Client: The target is a hydrolase from Bacillota, and the binder is a 65-residue minibinder.

Target sequence: MVQSIIFDMDGTLFQTDKILELSLDDTFNHLRSLNKWDTVTPIDKYREMMGVPLPKVWEALLPNYSNEIREQTDAYFLERLIENIKSGKGALYPNVKEVFSYLIENNYSIYIASNGLTEYLKAIVSYYNLDQWVTETFSIQDIQTLDKGDLVKAIIKKYDIKKATVVGDRLSDIKAAKDNDLIAIGCNFDFAQEDELAQADLVIDNLMELKTVLAKMENSFQ

Starting binder: MKFTEEDRKKLEAYIKDSPMLRDVYKEVVENGKTPLSKEALNRAILHFGIFNEEAFDLLGKAQKQ

The two are predicted to dock like this:
Amino acid sequence: MVQSIIFDMDGTLFQTDKILELSLDDTFNHLRSLNKWDTVTPIDKYREMMGVPLPKVWEALLPNYSNEIREQTDAYFLERLIENIKSGKGALYPNVKEVFSYLIENNYSIYIASNGLTEYLKAIVSYYNLDQWVTETFSIQDIQTLDKGDLVKAIIKKYDIKKATVVGDRLSDIKAAKDNDLIAIGCNFDFAQEDELAQADLVIDNLMELKTVLAKMENSFQ
Amino acid sequence: MKFTEEDRKKLEAYIKDSPMLRDVYKEVVENGKTPLSKEALNRAILHFGIFNEEAFDLLGKAQKQ
């Protein structure tokens, strides 16, 4: 029986935090070039707001600016985010490709399910050549709801998946697994929250641990 | 999955008075629209999908009410 692993992208495979700060600096360099900003990039204030929706970040960082300037800034930031990925300024978490190779050699199929836009995900997949291992990358854009559980359900249906494990760092991944009666492996990485991970079936501190965890699960079902 | 009054208060704290998120709030919270317009969907994904998973989860719960 072929088993499937469904991975999240951001905070599980891709170190999203690194690319966000670089893109912030690009954005403020752009504002400086337009004479709309004249000091250093407010990186410390940005860091205090990690997890705050991006429009609220612009309201806080650019409080005395028009909504038009904030919208232009938002658009430029998002453009820089994608471009920095395409130029190789991001990073995968350690051992992603080694773990992927192990999974393929042991007859697992690999999928990605993400809340990111298709263009964003394609930039990551293309730069790191992840489609050598990943059967298909799915964006929440591929379905009509905003529920990652429905995205996982769509993957299961498309590929007639009988047995799968969801691997992710946040509650949306854990709930997506539970909603589909799948095993949830939580990643205790950069964005993880202890109370969310407590809801997973298992928690790992690095991706290499998947080799051991999955081997044990395979033997337990015999 | 139940969208509670506590969930609504959390979601409103993230989006209600933000000009860039007004269409998202209207379609999801006020009108319960499924599917969203292309514009509201793109804004929801761009601003929450990888930046604030809690708020995105709450949007999904609200939409399914």

What is the site like?

Consultant: It spans several helices and loops of the target, mixing nonpolar patches with charged side chains. All structures here, and all verdicts on whether a mutation strengthens, weakens or preserves binding, are computed rather than measured. Each step is compared with the parent sequence, meaning the best design up to that point.

Client: The first step puts P19K and F51S into the binder. What happens?

Consultant: The pair is expected to reduce affinity. Loop residue P19 rests against target N67, whereas lysine only grazes target E71. In helix 3, F51 meets target L20, and the small, polar serine loses that contact. Lost nonpolar packing is a plausible cause, though either mutation could be responsible.

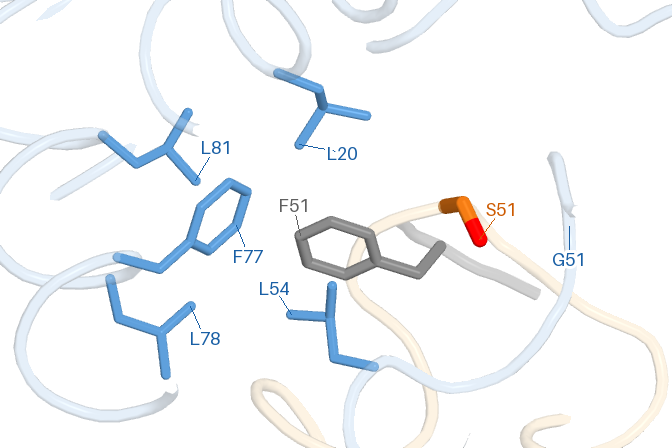
F51S is shown near target L20, L54, F77 and L78, with the old side chain gray, the new one orange and target residues blue. Only one of the repeated predictions is pictured each time, with dashes for its possible hydrogen bonds; the description keeps to bonds found in a majority of the models.

Client: What about F56Q with Q63F, both in helix 4?

Consultant: These are expected to reduce affinity. Glutamine 56 keeps the ring's neighbours, target N115 and L146, and adds a hydrogen bond to N115. Position 63 hardly reaches the target either way. Binder E53 also gains a salt bridge to target K148, but the new polar contacts may not compensate for the lost ring.

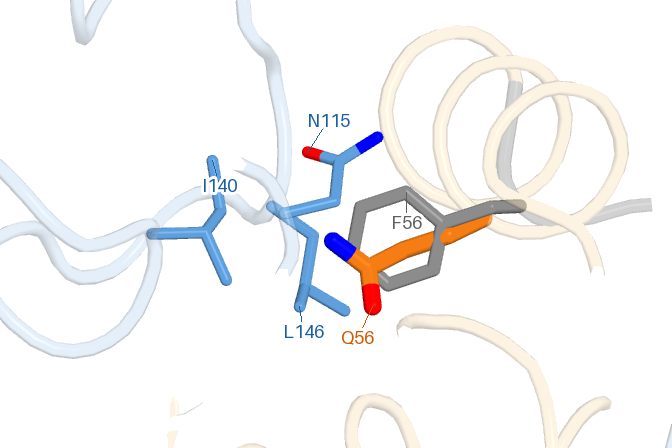
F56Q is shown beside target N115, I140 and L146.

Client: And P19T, N42H and E53Y together?

Consultant: Affinity is expected to be greatly reduced. In the parent sequence, P19 touches target N67, N42 hydrogen-bonds to target Q141, and E53 lies against target R170 while bonding to target S172. Tyrosine would remove an acid close to target D8, but the variant cannot be placed reliably, so its contacts offer no explanation.

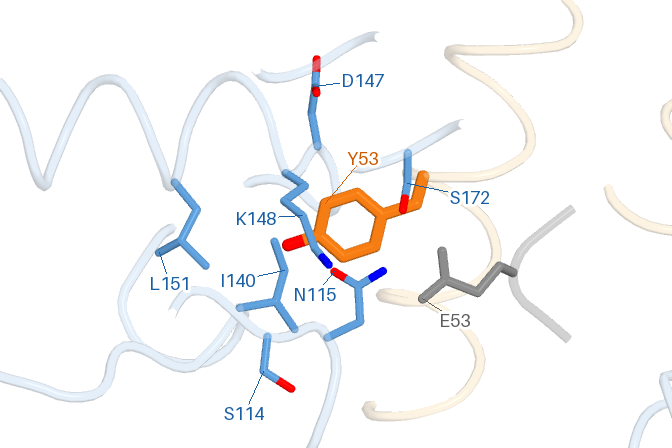
E53Y is laid onto the parent's pose, near target N115, K148 and S172.

Client: How do L21Y, H47D and N52D fare?

Consultant: This step is expected to reduce affinity. Positions 21 and 47 still touch target P55, but H47's hydrogen bond to target D74 gives way to two neighbouring acids, which probably repel. In the loop after helix 3, D52 loses the bond that asparagine makes to the backbone of target G51.

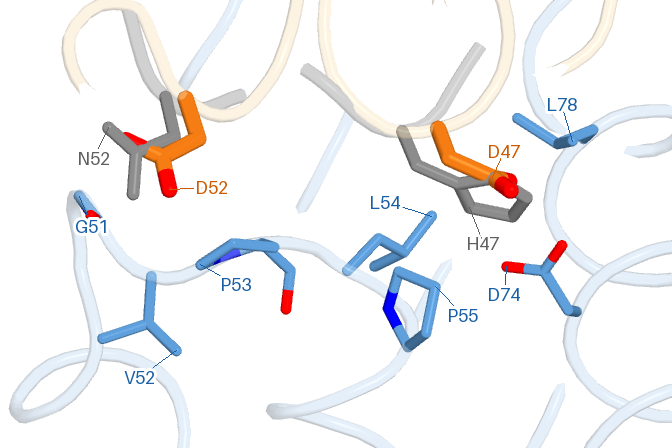
H47D and N52D appear with target G51, P53, P55 and D74.

Client: What comes of I45L with F56L?

Consultant: Together they are expected to reduce affinity. In helix 3, leucine 45 keeps target L117, I140 and Q141 but loses target G116. Leucine 56 still meets target N115 and L146. Both positions stay hydrophobic, which suggests that shape or size matters at one or both.

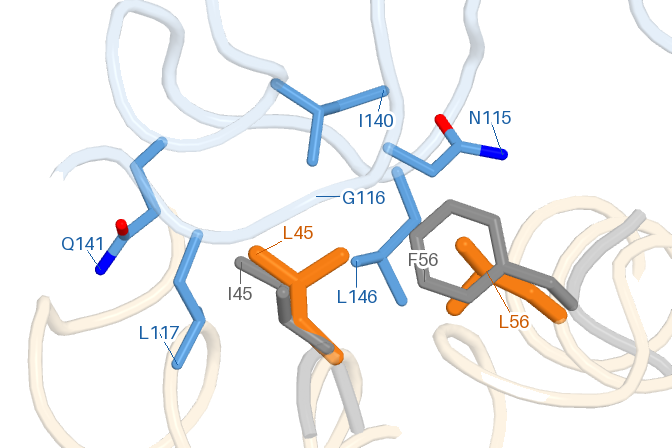
I45L and F56L are drawn among target N115, G116, L117, I140 and L146.

Client: What does M20E do alone?

Consultant: It is expected to reduce affinity. This loop methionine lies across target P55, R70 and E71. Glutamate gives up that packing and puts a negative charge near target E71, so the spot seems better suited to a flexible, uncharged side chain.

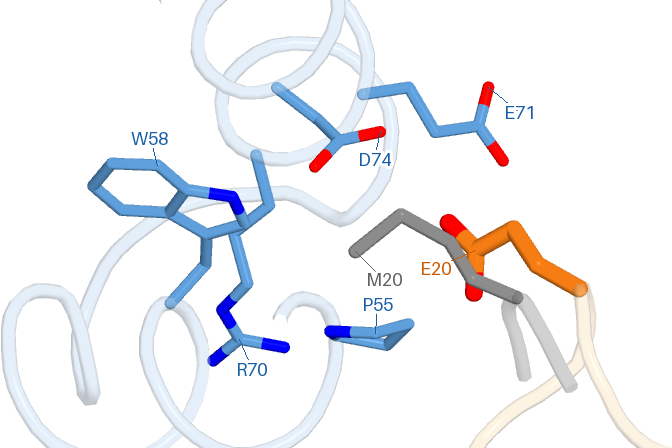
M20E is shown with target P55, R70, E71 and D74.

Client: Next are S18I, I50Y and F56Q.

Consultant: They are expected to reduce affinity sharply. Isoleucine lacks the hydroxyl of loop residue S18, which hydrogen-bonds to target E59. Tyrosine enlarges a helix 3 position that has no consistent target contact in the parent, and F56 again loses its ring. No dependable bound arrangement emerges, so these are only possible causes.

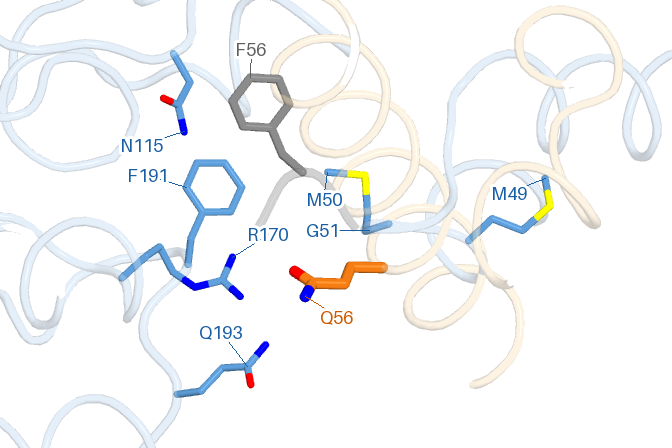
F56Q is overlaid on the parent's pose, with target M49, M50, N115 and R170.

Client: How about N42D and H47Y, both in helix 3?

Consultant: This pair is expected to enhance affinity greatly, and it becomes the parent sequence. Aspartate 42 preserves the hydrogen bond to target Q141. Tyrosine 47 keeps histidine's contact with target P55 and its bond to target D74, and now also packs against target L54 and D74. The longer aromatic side chain plausibly fills the space better, although this step cannot divide the credit.

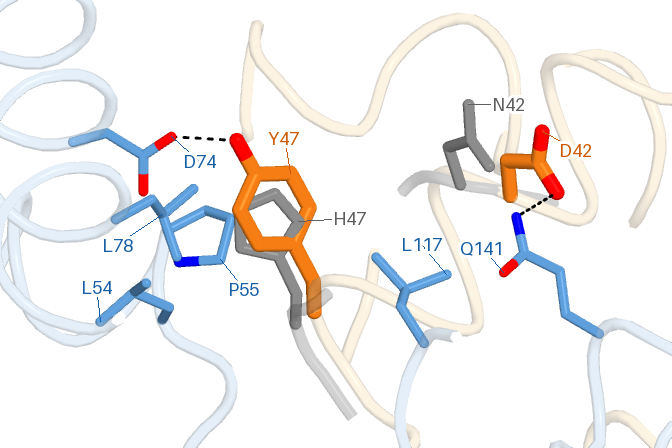
H47Y and N42D appear with target L54, P55, D74 and Q141.

Client: What follows from Y14D, N52Y and F56T?

Consultant: The three are expected to reduce affinity. In helix 1, Y14 rests on target P53, which aspartate scarcely reaches. Tyrosine 52 touches target G51, V52 and P53 but lacks the backbone hydrogen bond. Threonine 56 holds only target L146, letting go of target N115 and I140. Each loss could contribute.

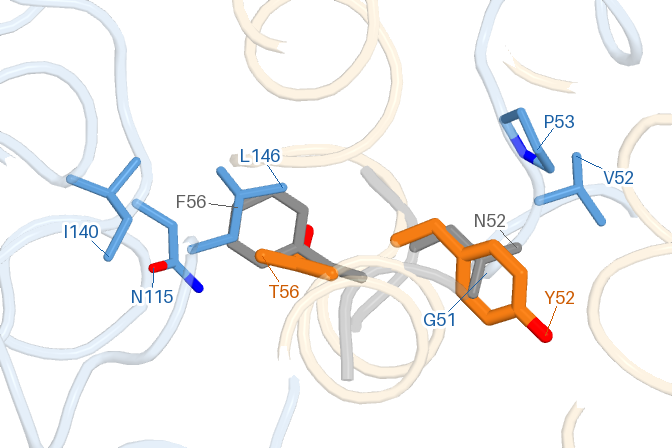
N52Y and F56T are shown near target G51, P53, N115 and L146.

Client: And A13E, L41I and N52S?

Consultant: They are expected to enhance affinity, and all three carry forward. Serine 52 retains the bond to the backbone of target G51 while fitting against target V52 and P53. In helix 3, isoleucine 41 keeps target L146 and adds target Q144. Glutamate 13, like alanine, only skims target K56, though their opposite charges might help.

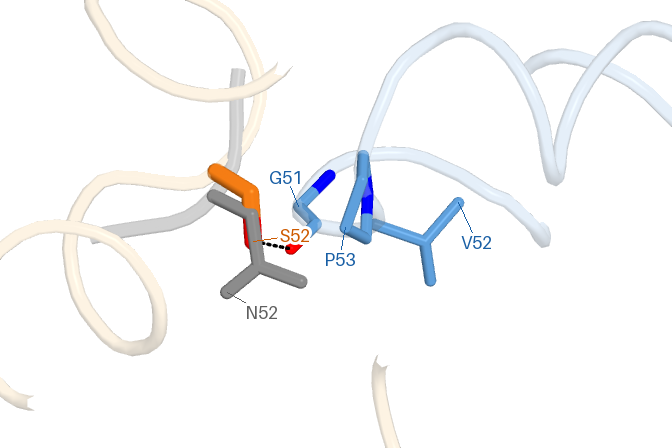
N52S is drawn beside target G51, V52 and P53.

Client: What is the verdict on E13R, K38M and F48N?

Consultant: Affinity is expected to be much reduced. Positions 13 and 38 lose their marginal contacts with target K56 and Q141. In helix 3, F48 sits against target P53, which asparagine only brushes. The bonds from binder K16 and S18 to target K56 and E59 also vanish, suggesting a disturbance that spreads to the loop after helix 1.

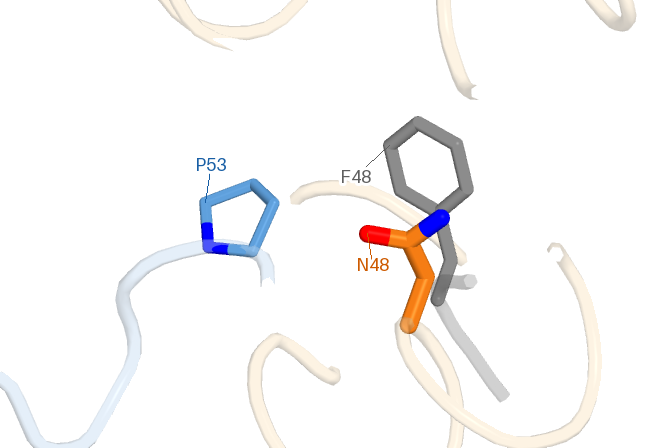
F48N is shown next to target P53.

Client: Then I15E, K16Y and P35T?

Consultant: This combination is expected to reduce affinity strongly. Position 35 still touches target Q144, but I15's faint contact and K16's backbone hydrogen bond with target K56 both go. Binder S18, M20 and L21 lose contacts too. Tyrosine has the same backbone as lysine, so the lost bond probably reflects a shifted loop.

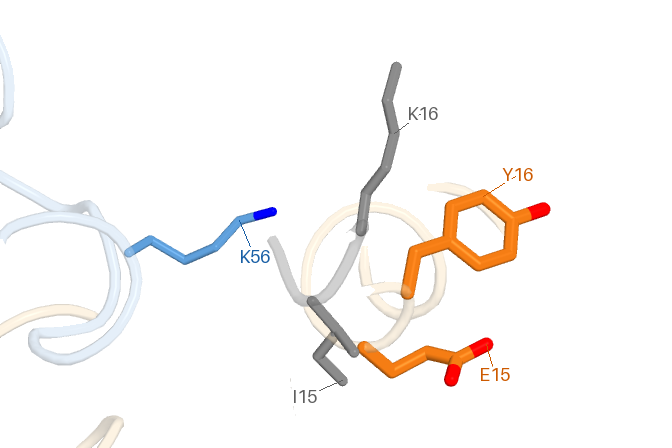
I15E and K16Y appear near target K56.

Client: What about two loop mutations, L21Y and L36Y?

Consultant: They are expected to reduce affinity substantially. Leucine 21 contacts target P53, P55 and K56, and tyrosine keeps the first two. Position 36 stays on target L146. These small differences do not explain so large an effect.

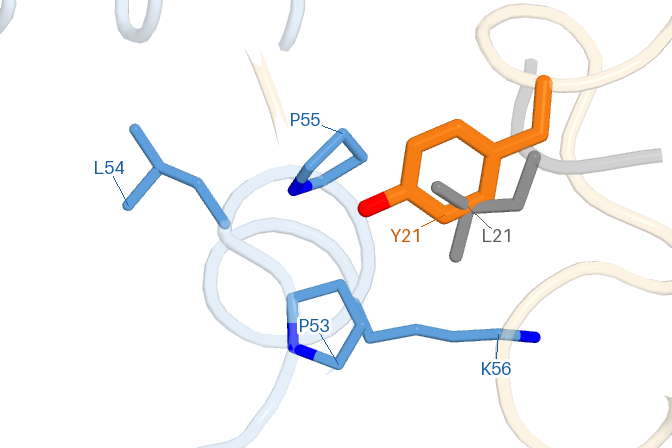
L21Y is shown with target P53, L54, P55 and K56.

Client: Suppose L21Y comes with D42N instead.

Consultant: That too is expected to reduce affinity by a wide margin. Tyrosine keeps all three of leucine's partners and adds a hydrogen bond to the backbone of target K56, while asparagine 42 still bonds to target Q141. Again the contacts give no clear reason. Tyrosine may be too bulky for this loop, but removing D42's charge could also matter.

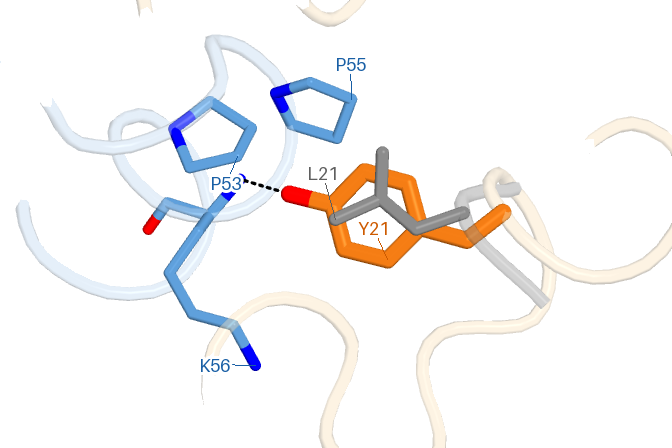
L21Y is drawn against target P53, P55 and K56.

Client: What does F48L do by itself?

Consultant: It is expected to enhance affinity and joins the parent sequence. Leucine stays on target P53. Binder M20, I45 and Y47 gain contacts with target D74, L146 and L54 respectively, while binder L21 and L36 lose some. A smaller side chain may let its neighbours settle, provided it stays nonpolar, unlike the earlier asparagine.

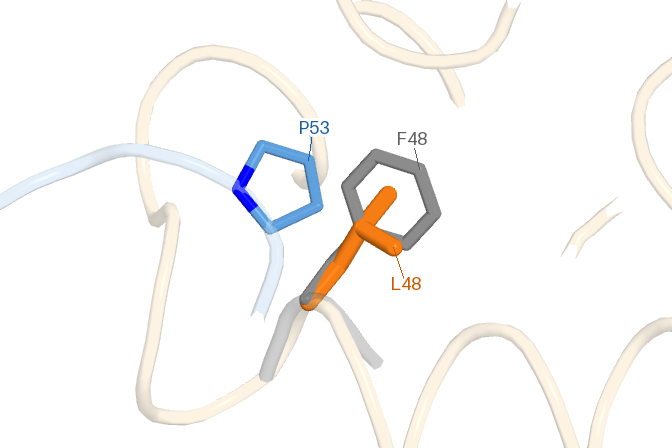
F48L is shown beside target P53.

Client: And Y14W?

Consultant: Affinity is expected to stay about the same, so the parent sequence keeps tyrosine. Tryptophan covers target P53 and also reaches target V52. Either ring seems adequate against the proline, and the extra contact brings no evident benefit.

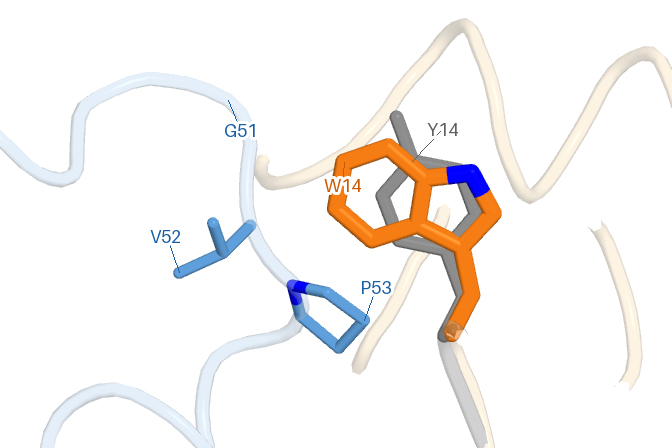
Y14W appears with target G51, V52 and P53.

Client: How do M20F, L21Y and F56V turn out?

Consultant: They are expected to reduce affinity severely. In the parent, M20 and L21 share target P55, and F56 lies against target N115, I140 and L146. Two rings might crowd the loop, and valine might leave a gap, but the variant's placement is too uncertain to tell.

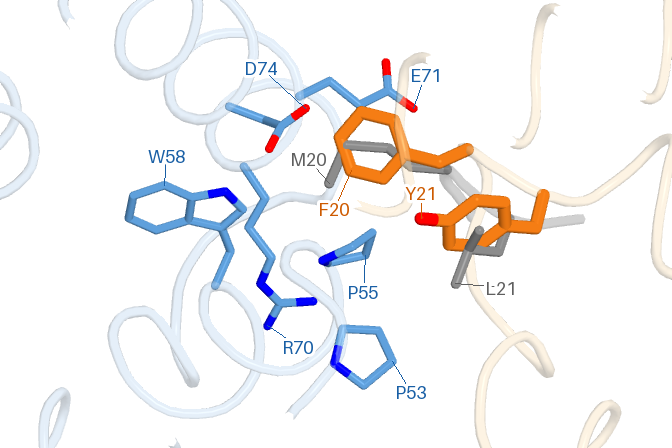
M20F and L21Y are shown with target P53, P55, E71 and D74.

Client: Which design is best overall?

Consultant: The one carrying A13E, L41I, N42D, H47Y, F48L and N52S, which together are expected to enhance affinity greatly over the start. Its interface is modelled with confidence.

Final binder: MKFTEEDRKKLEEYIKDSPMLRDVYKEVVENGKTPLSKEAIDRAILYLGIFSEEAFDLLGKAQKQ

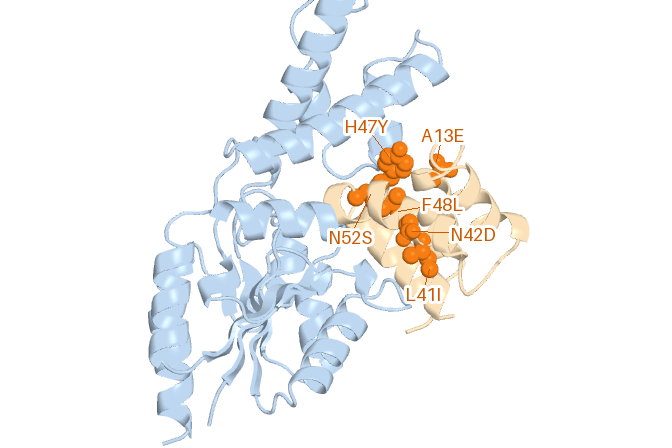
The whole final complex shows the target in pale blue and the binder in pale orange, with side chains that differ from the start as orange spheres.

Client: So what does this target want from a binder?

Consultant: The predictions favor a largely hydrophobic face on helix 3. Binder I45 meets target L117, I140 and L146, while binder F51 meets target L20, L54, F77 and L78. Leucine at 48, on target P53, is the only gain traced to a single mutation. Tyrosine at 47, which both packs and hydrogen-bonds to target D74, is favored together with aspartate at 42.

Around that face, they favor an aromatic ring at binder position 14, methionine at 20 and leucine at 21, covering target P53 and P55. Position 52 suits a small polar residue that bonds to the backbone of target G51, and position 56 suits phenylalanine against target N115, I140 and L146. Polar links remain from binder S18 to target E59, and from binder K64 to target D147 and D150.

They argue against acids at binder positions 20 and 47, near target E71 and D74, and against tyrosine at 21, smaller residues at 51 or 56, and disturbing the loop after helix 1. Apart from M20E, those warnings come from combined mutations, so each is less certain on its own.